Editing a minibinder against a HicB-like antitoxin

The target was a HicB-like antitoxin domain-containing protein from Bacillota, and the sequence used may be just one domain of it. The binding site combined an exposed β-strand, neighbouring helices and several loops, mixing hydrophobic patches with acidic side chains.

Target sequence: MKVVYPILVKQDENCYLVYIPDFDGYTEGNSFIDALEMAKDYIGLSGIHLEDEKKSLPNMSTEEEARKIAKEKSDGDFDFSNGTLAYVDVDLKKYRSKVRNLSVKKNCTIPMWLSEEAEEAGINFSRVLQEALVKTLGSK

Starting binder, 63 residues: MSELLEELAEKEEEMSRFSKKILKEAKKNKADVEELEEIFKSGGRTRFFLRFKGKNFLLSIRQ

All structures here were computed, and every effect on binding was judged from those models rather than measured.

In the starting model, the binder's third strand paired with the target's backbone at Y26. Its second helix lay near target E28 and F78, and its first strand reached target L45, V99 and L102. Each design was made by editing the best binder so far, called the reference, and was compared with it.

The first design carried F49V, in the binder's second strand, where the phenylalanine only grazed target Y42. It came out behind in the prediction. The valine made no lasting contact with the target. So light a touch hardly explains the loss, and the ring may also have supported the binder's own fold.

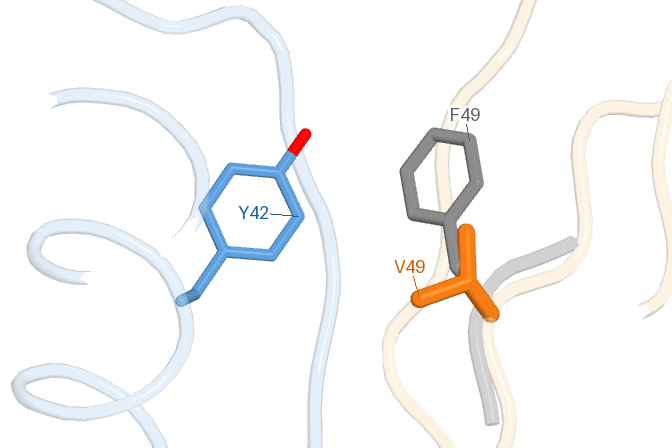
F49V near target Y42, with the old side chain in gray, the new one in orange and target residues in blue. These views use one predicted model apiece and draw its polar contacts as dashes; the text follows the consensus of the predictions, so the two can differ.

S16G changed a loop serine that rested against target C15 and hydrogen-bonded to target E28. The modelled interface improved, and this design became the reference. The glycine itself scarcely reached the target, but the backbones of binder R17, F18 and S19 now hydrogen-bonded to target E28. Glycine's flexibility probably let the start of the second helix settle over the carboxylate, a natural partner for the free amide groups at a helix's N-terminus.

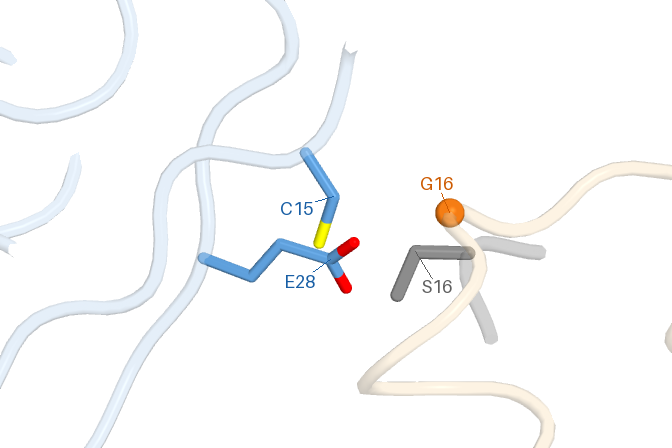
S16G with target C15 and E28.

E38Y and K55R were made together. Binder E38, in the first strand, lay against target K105. Binder K55, in the third, touched target Y26 and F78, hydrogen-bonded to the backbone of K73 and formed a salt bridge with D75. The pair was predicted to be deleterious. The tyrosine turned to target H49, while the arginine kept the polar contacts and added a hydrogen bond to target Y26 but left F78. Despite some new contacts elsewhere, binder I22 lost target F78, and binder I39 and L58 lost target L45. That lost hydrophobic packing may have been the cost, though neither edit could be blamed alone.

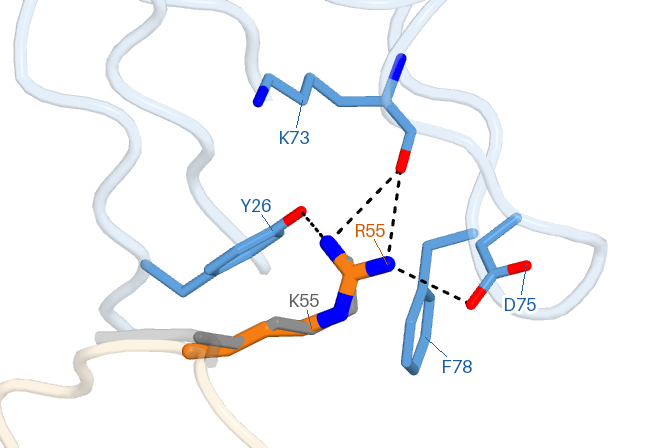
K55R with target Y26, K73, D75 and F78.

E38Y was next combined with R47L, which replaced a second-strand arginine that lay on target M38 and formed a salt bridge with D41. The modelled interaction got stronger, and both edits were carried into the new reference. This time the tyrosine stayed against target K105, and the leucine fitted against target M38 and D41. Binder S60 also reached target M38, and binder R62 gained a salt bridge with target D34. A compact hydrophobic side chain plausibly suited the methionine and let the sheet sit closer, but the edits were not tested singly.

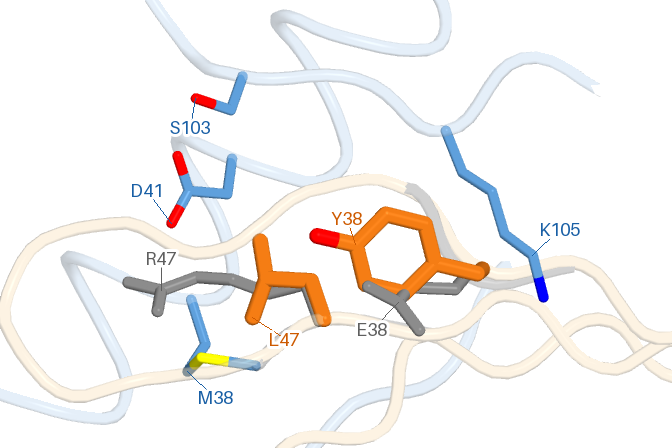
R47L and E38Y with target M38, D41, S103 and K105.

Another design paired E13K, at a loop position with no persistent target contact, with K55R, where the lysine now lay along target Y26 and F78. The combination was predicted to be neutral and was not kept. Binder K13 stayed clear of the target. The arginine retained both aromatic neighbours and added polar links to target Y26, D75 and the backbone of K73. These brought no net gain, perhaps because exposed polar groups must give up water to pair.

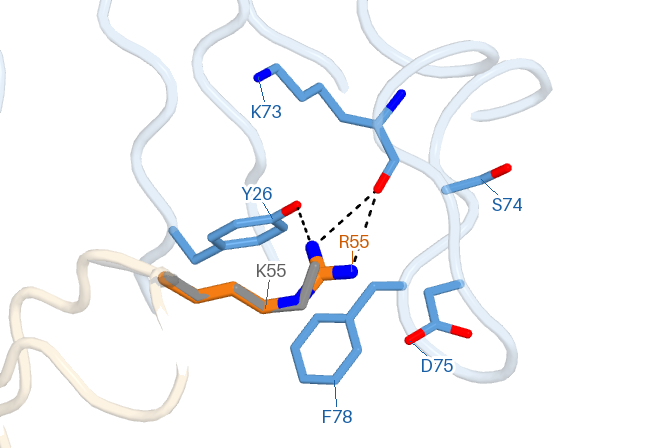
K55R with target Y26, K73, S74, D75 and F78.

S42T added a methyl group to a first-strand serine that touched target L102. The modelled interface was essentially unchanged, so the serine stayed. The threonine did not hold on to the target, and binder Y38 lost target K105. Both contacts therefore seemed peripheral.

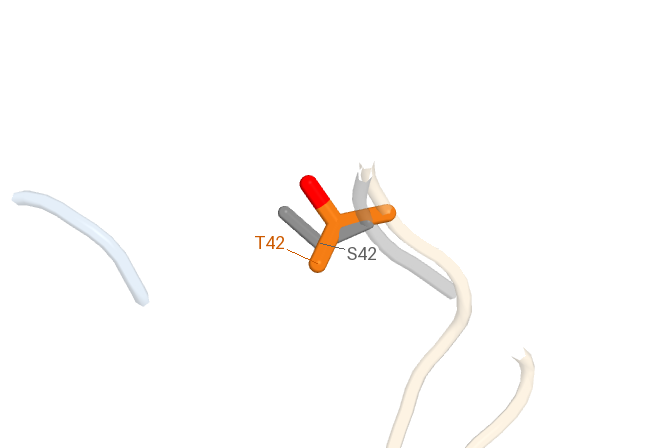
S42T, with the old binder laid onto the new pose and no target residue close enough to be drawn.

In the second helix, S19H replaced a serine that hydrogen-bonded to target E28 through both backbone and side chain. This design came out far behind in the prediction. Histidine kept only the backbone bond, and binder F40 lost target L45 and L102. New contacts, including a salt bridge from binder E3 to target K105, did not compensate. The small hydroxyl probably completed the pocket around the glutamate, whereas the bulky ring may have shifted the whole binder.

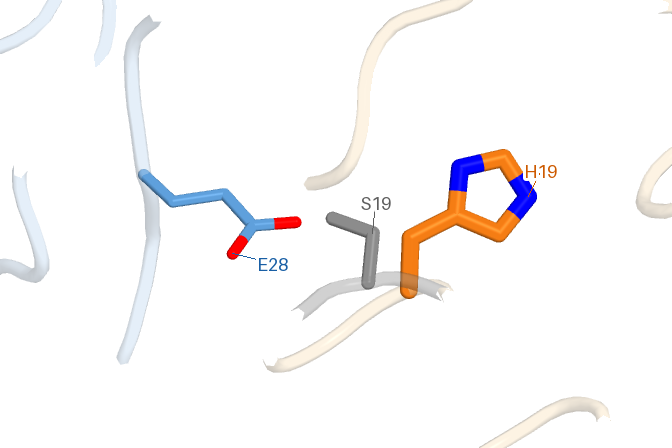
S19H with target E28.

R17L replaced an arginine in the same helix that formed salt bridges with target D12 and E13 and a backbone hydrogen bond to E28. The modelled interaction got much weaker. The leucine preserved the backbone bond and nestled against target D12, C15 and L17, but could not pair with the acids. Covering carboxylates with hydrocarbon was probably a poor trade for a complementary charge.

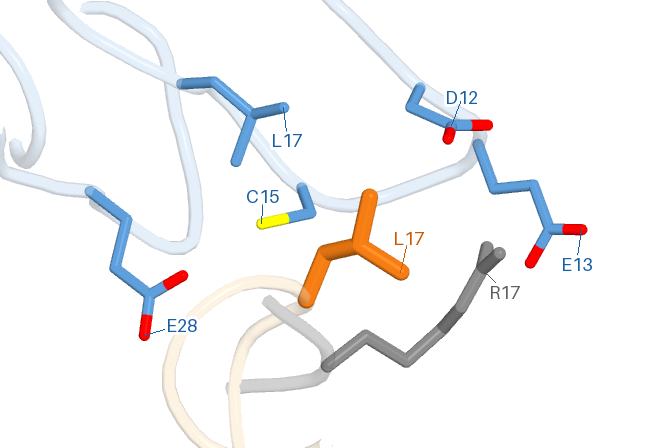
R17L with target D12, E13, C15, L17 and E28.

F40I altered the first-strand phenylalanine that spanned target L45, V99 and L102. The edit was predicted to be very harmful. Isoleucine touched both leucines but no longer reached target V99, and binder R17 lost its salt bridge to target E13. A short side chain that branches near the backbone seemed unable to fill this hydrophobic patch.

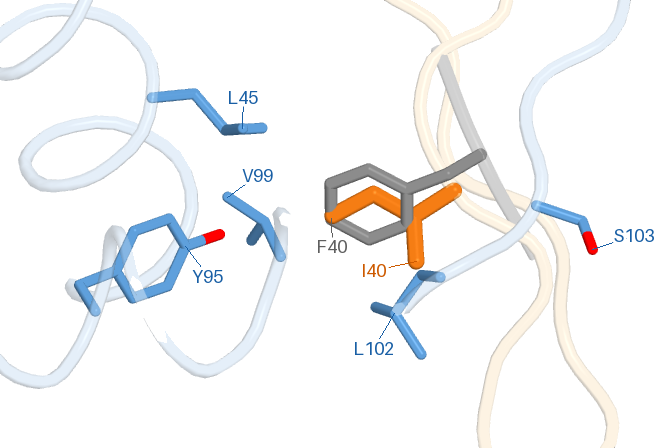
F40I with target L45, Y95, V99, L102 and S103.

F40M put methionine in place of the same phenylalanine. It was predicted to be harmless, though with no gain the reference stood. Methionine maintained the contacts with target L45, V99 and L102. Read alongside the isoleucine, this suggested that reach and shape mattered more here than aromaticity.

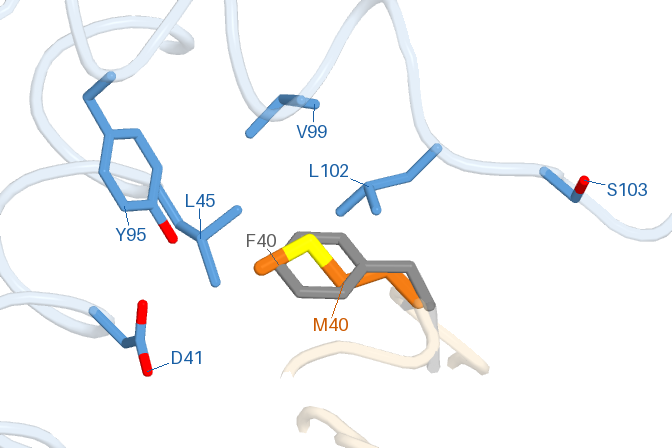
F40M with target D41, L45, Y95, V99, L102 and S103.

Next door, I39V shortened an isoleucine that leaned on target L45. The modelled interface deteriorated. Valine touched target L45 and also L102, but binder F40 lost both of them, and binder R17 lost target E13. The isoleucine may have helped position its neighbour on the patch.

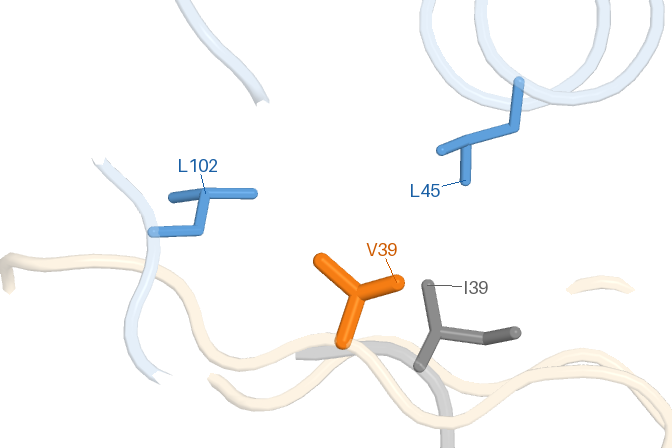
I39V with target L45 and L102.

L36V and F49Q changed a first-strand leucine with no regular target contact and the phenylalanine that brushed target Y42. Together they came out behind in the prediction. Neither new residue engaged the target, so the contacts offered little explanation. The result agreed with F49V in hinting at a structural role for the ring, although L36V could have contributed.

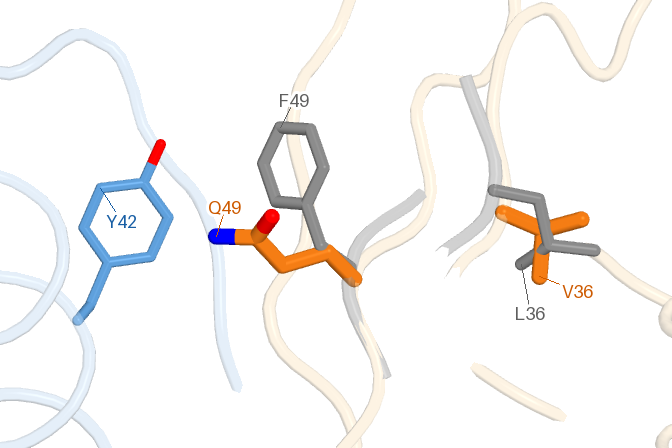
F49Q and L36V with target Y42.

F57Y added a hydroxyl to a third-strand ring that sat against target Y26 and F78. The prediction put it about level with the reference, and it was not adopted. Tyrosine kept target Y26 but not F78. Binder K55 gained a salt bridge with target D75, while binder R17 lost the one with E13, and these small changes may have balanced out.

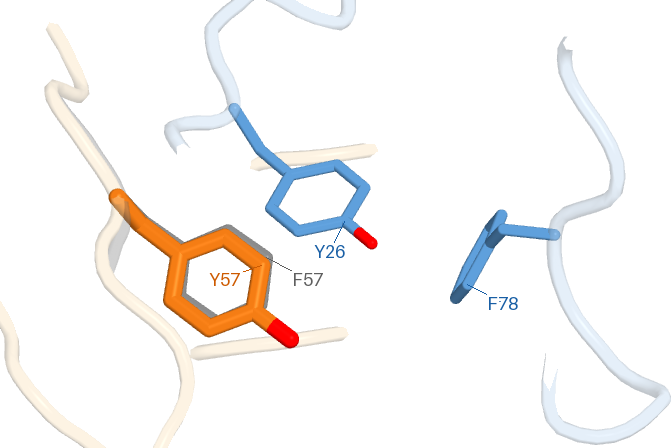
F57Y with target Y26 and F78.

K41G and S60D edited a first-strand lysine that just reached target L102 and a third-strand serine lying on target M38. The modelled interaction got weaker. Glycine remained marginally in touch with the same leucine, and the aspartate still met the methionine but brought a negative charge close to target D34. Repulsion was a plausible cause, as was a strand loosened by glycine, and this design could not separate them.

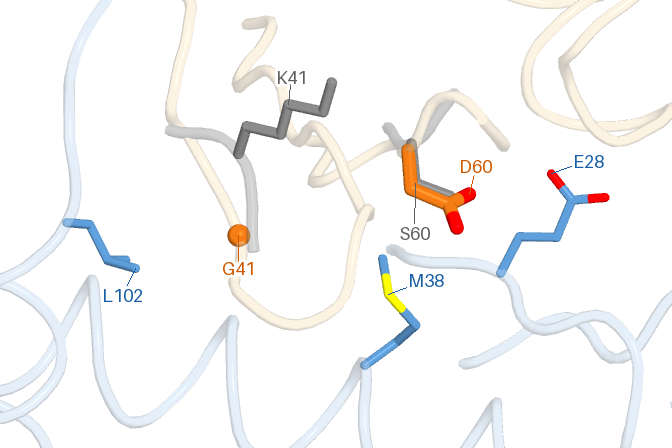
S60D and K41G with target E28, M38 and L102.

Near the end of the third strand, R62T removed an arginine that formed a salt bridge with target D34. It was predicted to be deleterious. Threonine had no stable partner on the target, presumably because it lacked both the length and the charge to engage that aspartate.

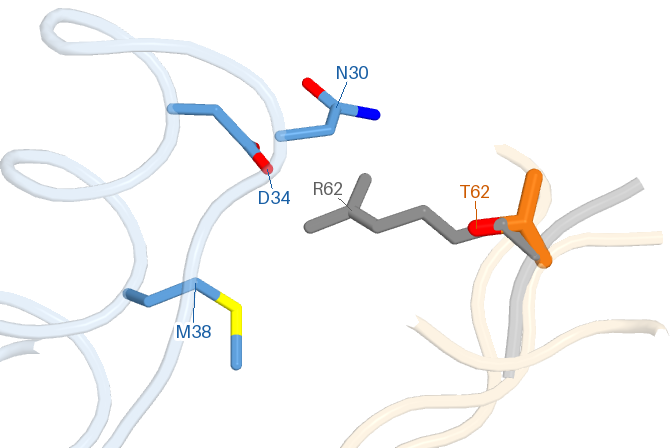
R62T with target N30, D34 and M38.

K21E and R45F replaced a helix lysine paired with target D77 and a second-strand arginine paired with target D34 and D41. The modelled interface deteriorated. The glutamate made no lasting contact, and the phenylalanine only skimmed target M38. Binder K55 picked up target D75, while binder R17 lost E13. Removing positive charges from an acidic surface was the likely cause, though each edit's share was unknown.

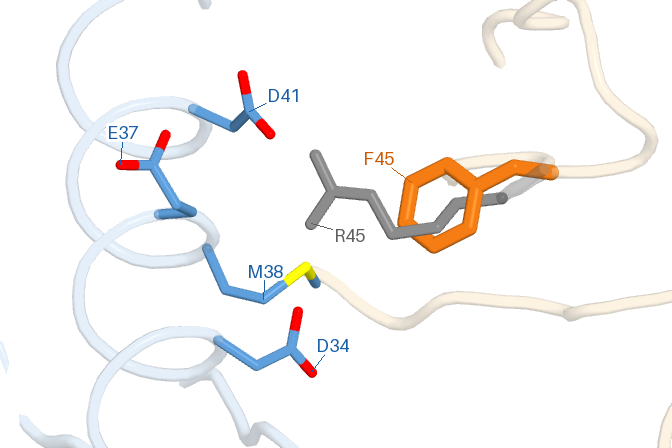
R45F with target D34, E37, M38 and D41.

F18I was combined with I39V. The helix phenylalanine had rested on target L17 and E28, with a backbone hydrogen bond to the latter, and the isoleucine on target L45. This design came out behind in the prediction. Binder I18 kept the backbone bond and touched target C15 and L17, and binder V39 still met target L45. Binder R17, however, lost its links to target E13 and E28. Since I39V alone had been predicted to be harmful, the effect of F18I remained uncertain.

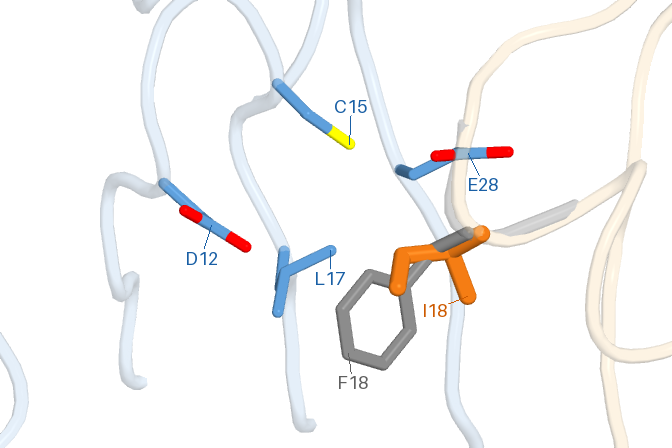
F18I with target D12, C15, L17 and E28.

R17I and I39M replaced the arginine that bridged to target D12 and E13 and the isoleucine beside target L45. The modelled interaction became far weaker. Binder I17 kept the backbone bond to target E28 and touched D12 and C15, but the salt bridges were gone. The methionine spread over target L45, V99 and L102, while binder F40 lost both leucines. The result echoed R17L, although competition between binder positions 39 and 40 may have added to the loss.

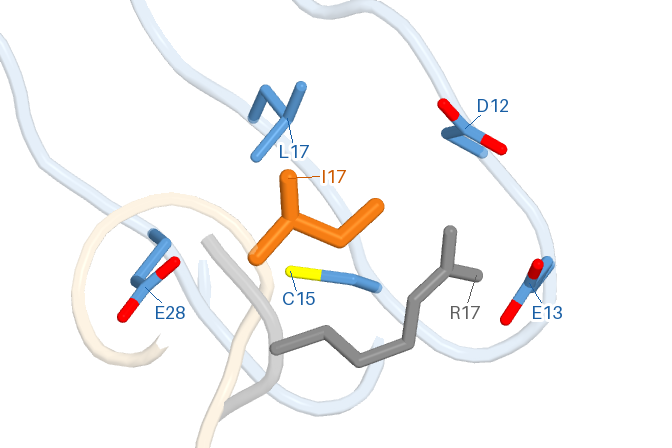
R17I with target D12, E13, C15, L17 and E28.

The best design overall carried S16G, E38Y and R47L. It came out far ahead of the starting binder in the prediction, and its interface was modelled with confidence.

Final binder: MSELLEELAEKEEEMGRFSKKILKEAKKNKADVEELEYIFKSGGRTLFFLRFKGKNFLLSIRQ

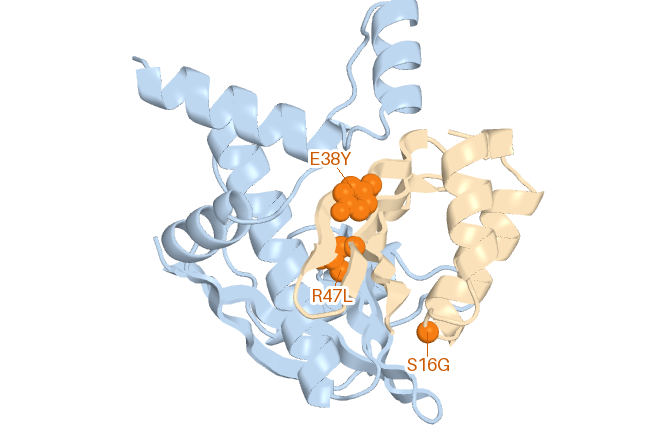
The whole final complex, with the target in pale blue, the binder in pale orange and the side chains that differ from the start as orange spheres.

The predictions favored a binder that paired its third strand with the target's backbone at Y26, through binder N56 and L58, with that leucine lying against target M38, D41, Y42 and L45. Neither position was edited, so their importance was inferred from structure alone. Target E28 was best served by glycine at binder position 16, the backbone of positions 17 to 19 and a small hydroxyl at 19. The patch of target L45, V99 and L102 suited a long hydrophobic residue at binder position 40, phenylalanine or methionine, with isoleucine beside it at 39. Either phenylalanine or tyrosine served at binder position 57, next to target Y26. Leucine at binder position 47, against target M38, was favored together with tyrosine at 38.

Around these contacts, the predictions favored positive charge facing the target's acids: arginine at binder positions 17 and 62 and, on evidence from a paired edit, the basic residues at 21 and 45. They argued against a hydrophobic residue at binder position 17, a bulky ring at 19, shorter branched side chains at 39 or 40, replacing the phenylalanine at 49 and, less certainly, an acid near target D34.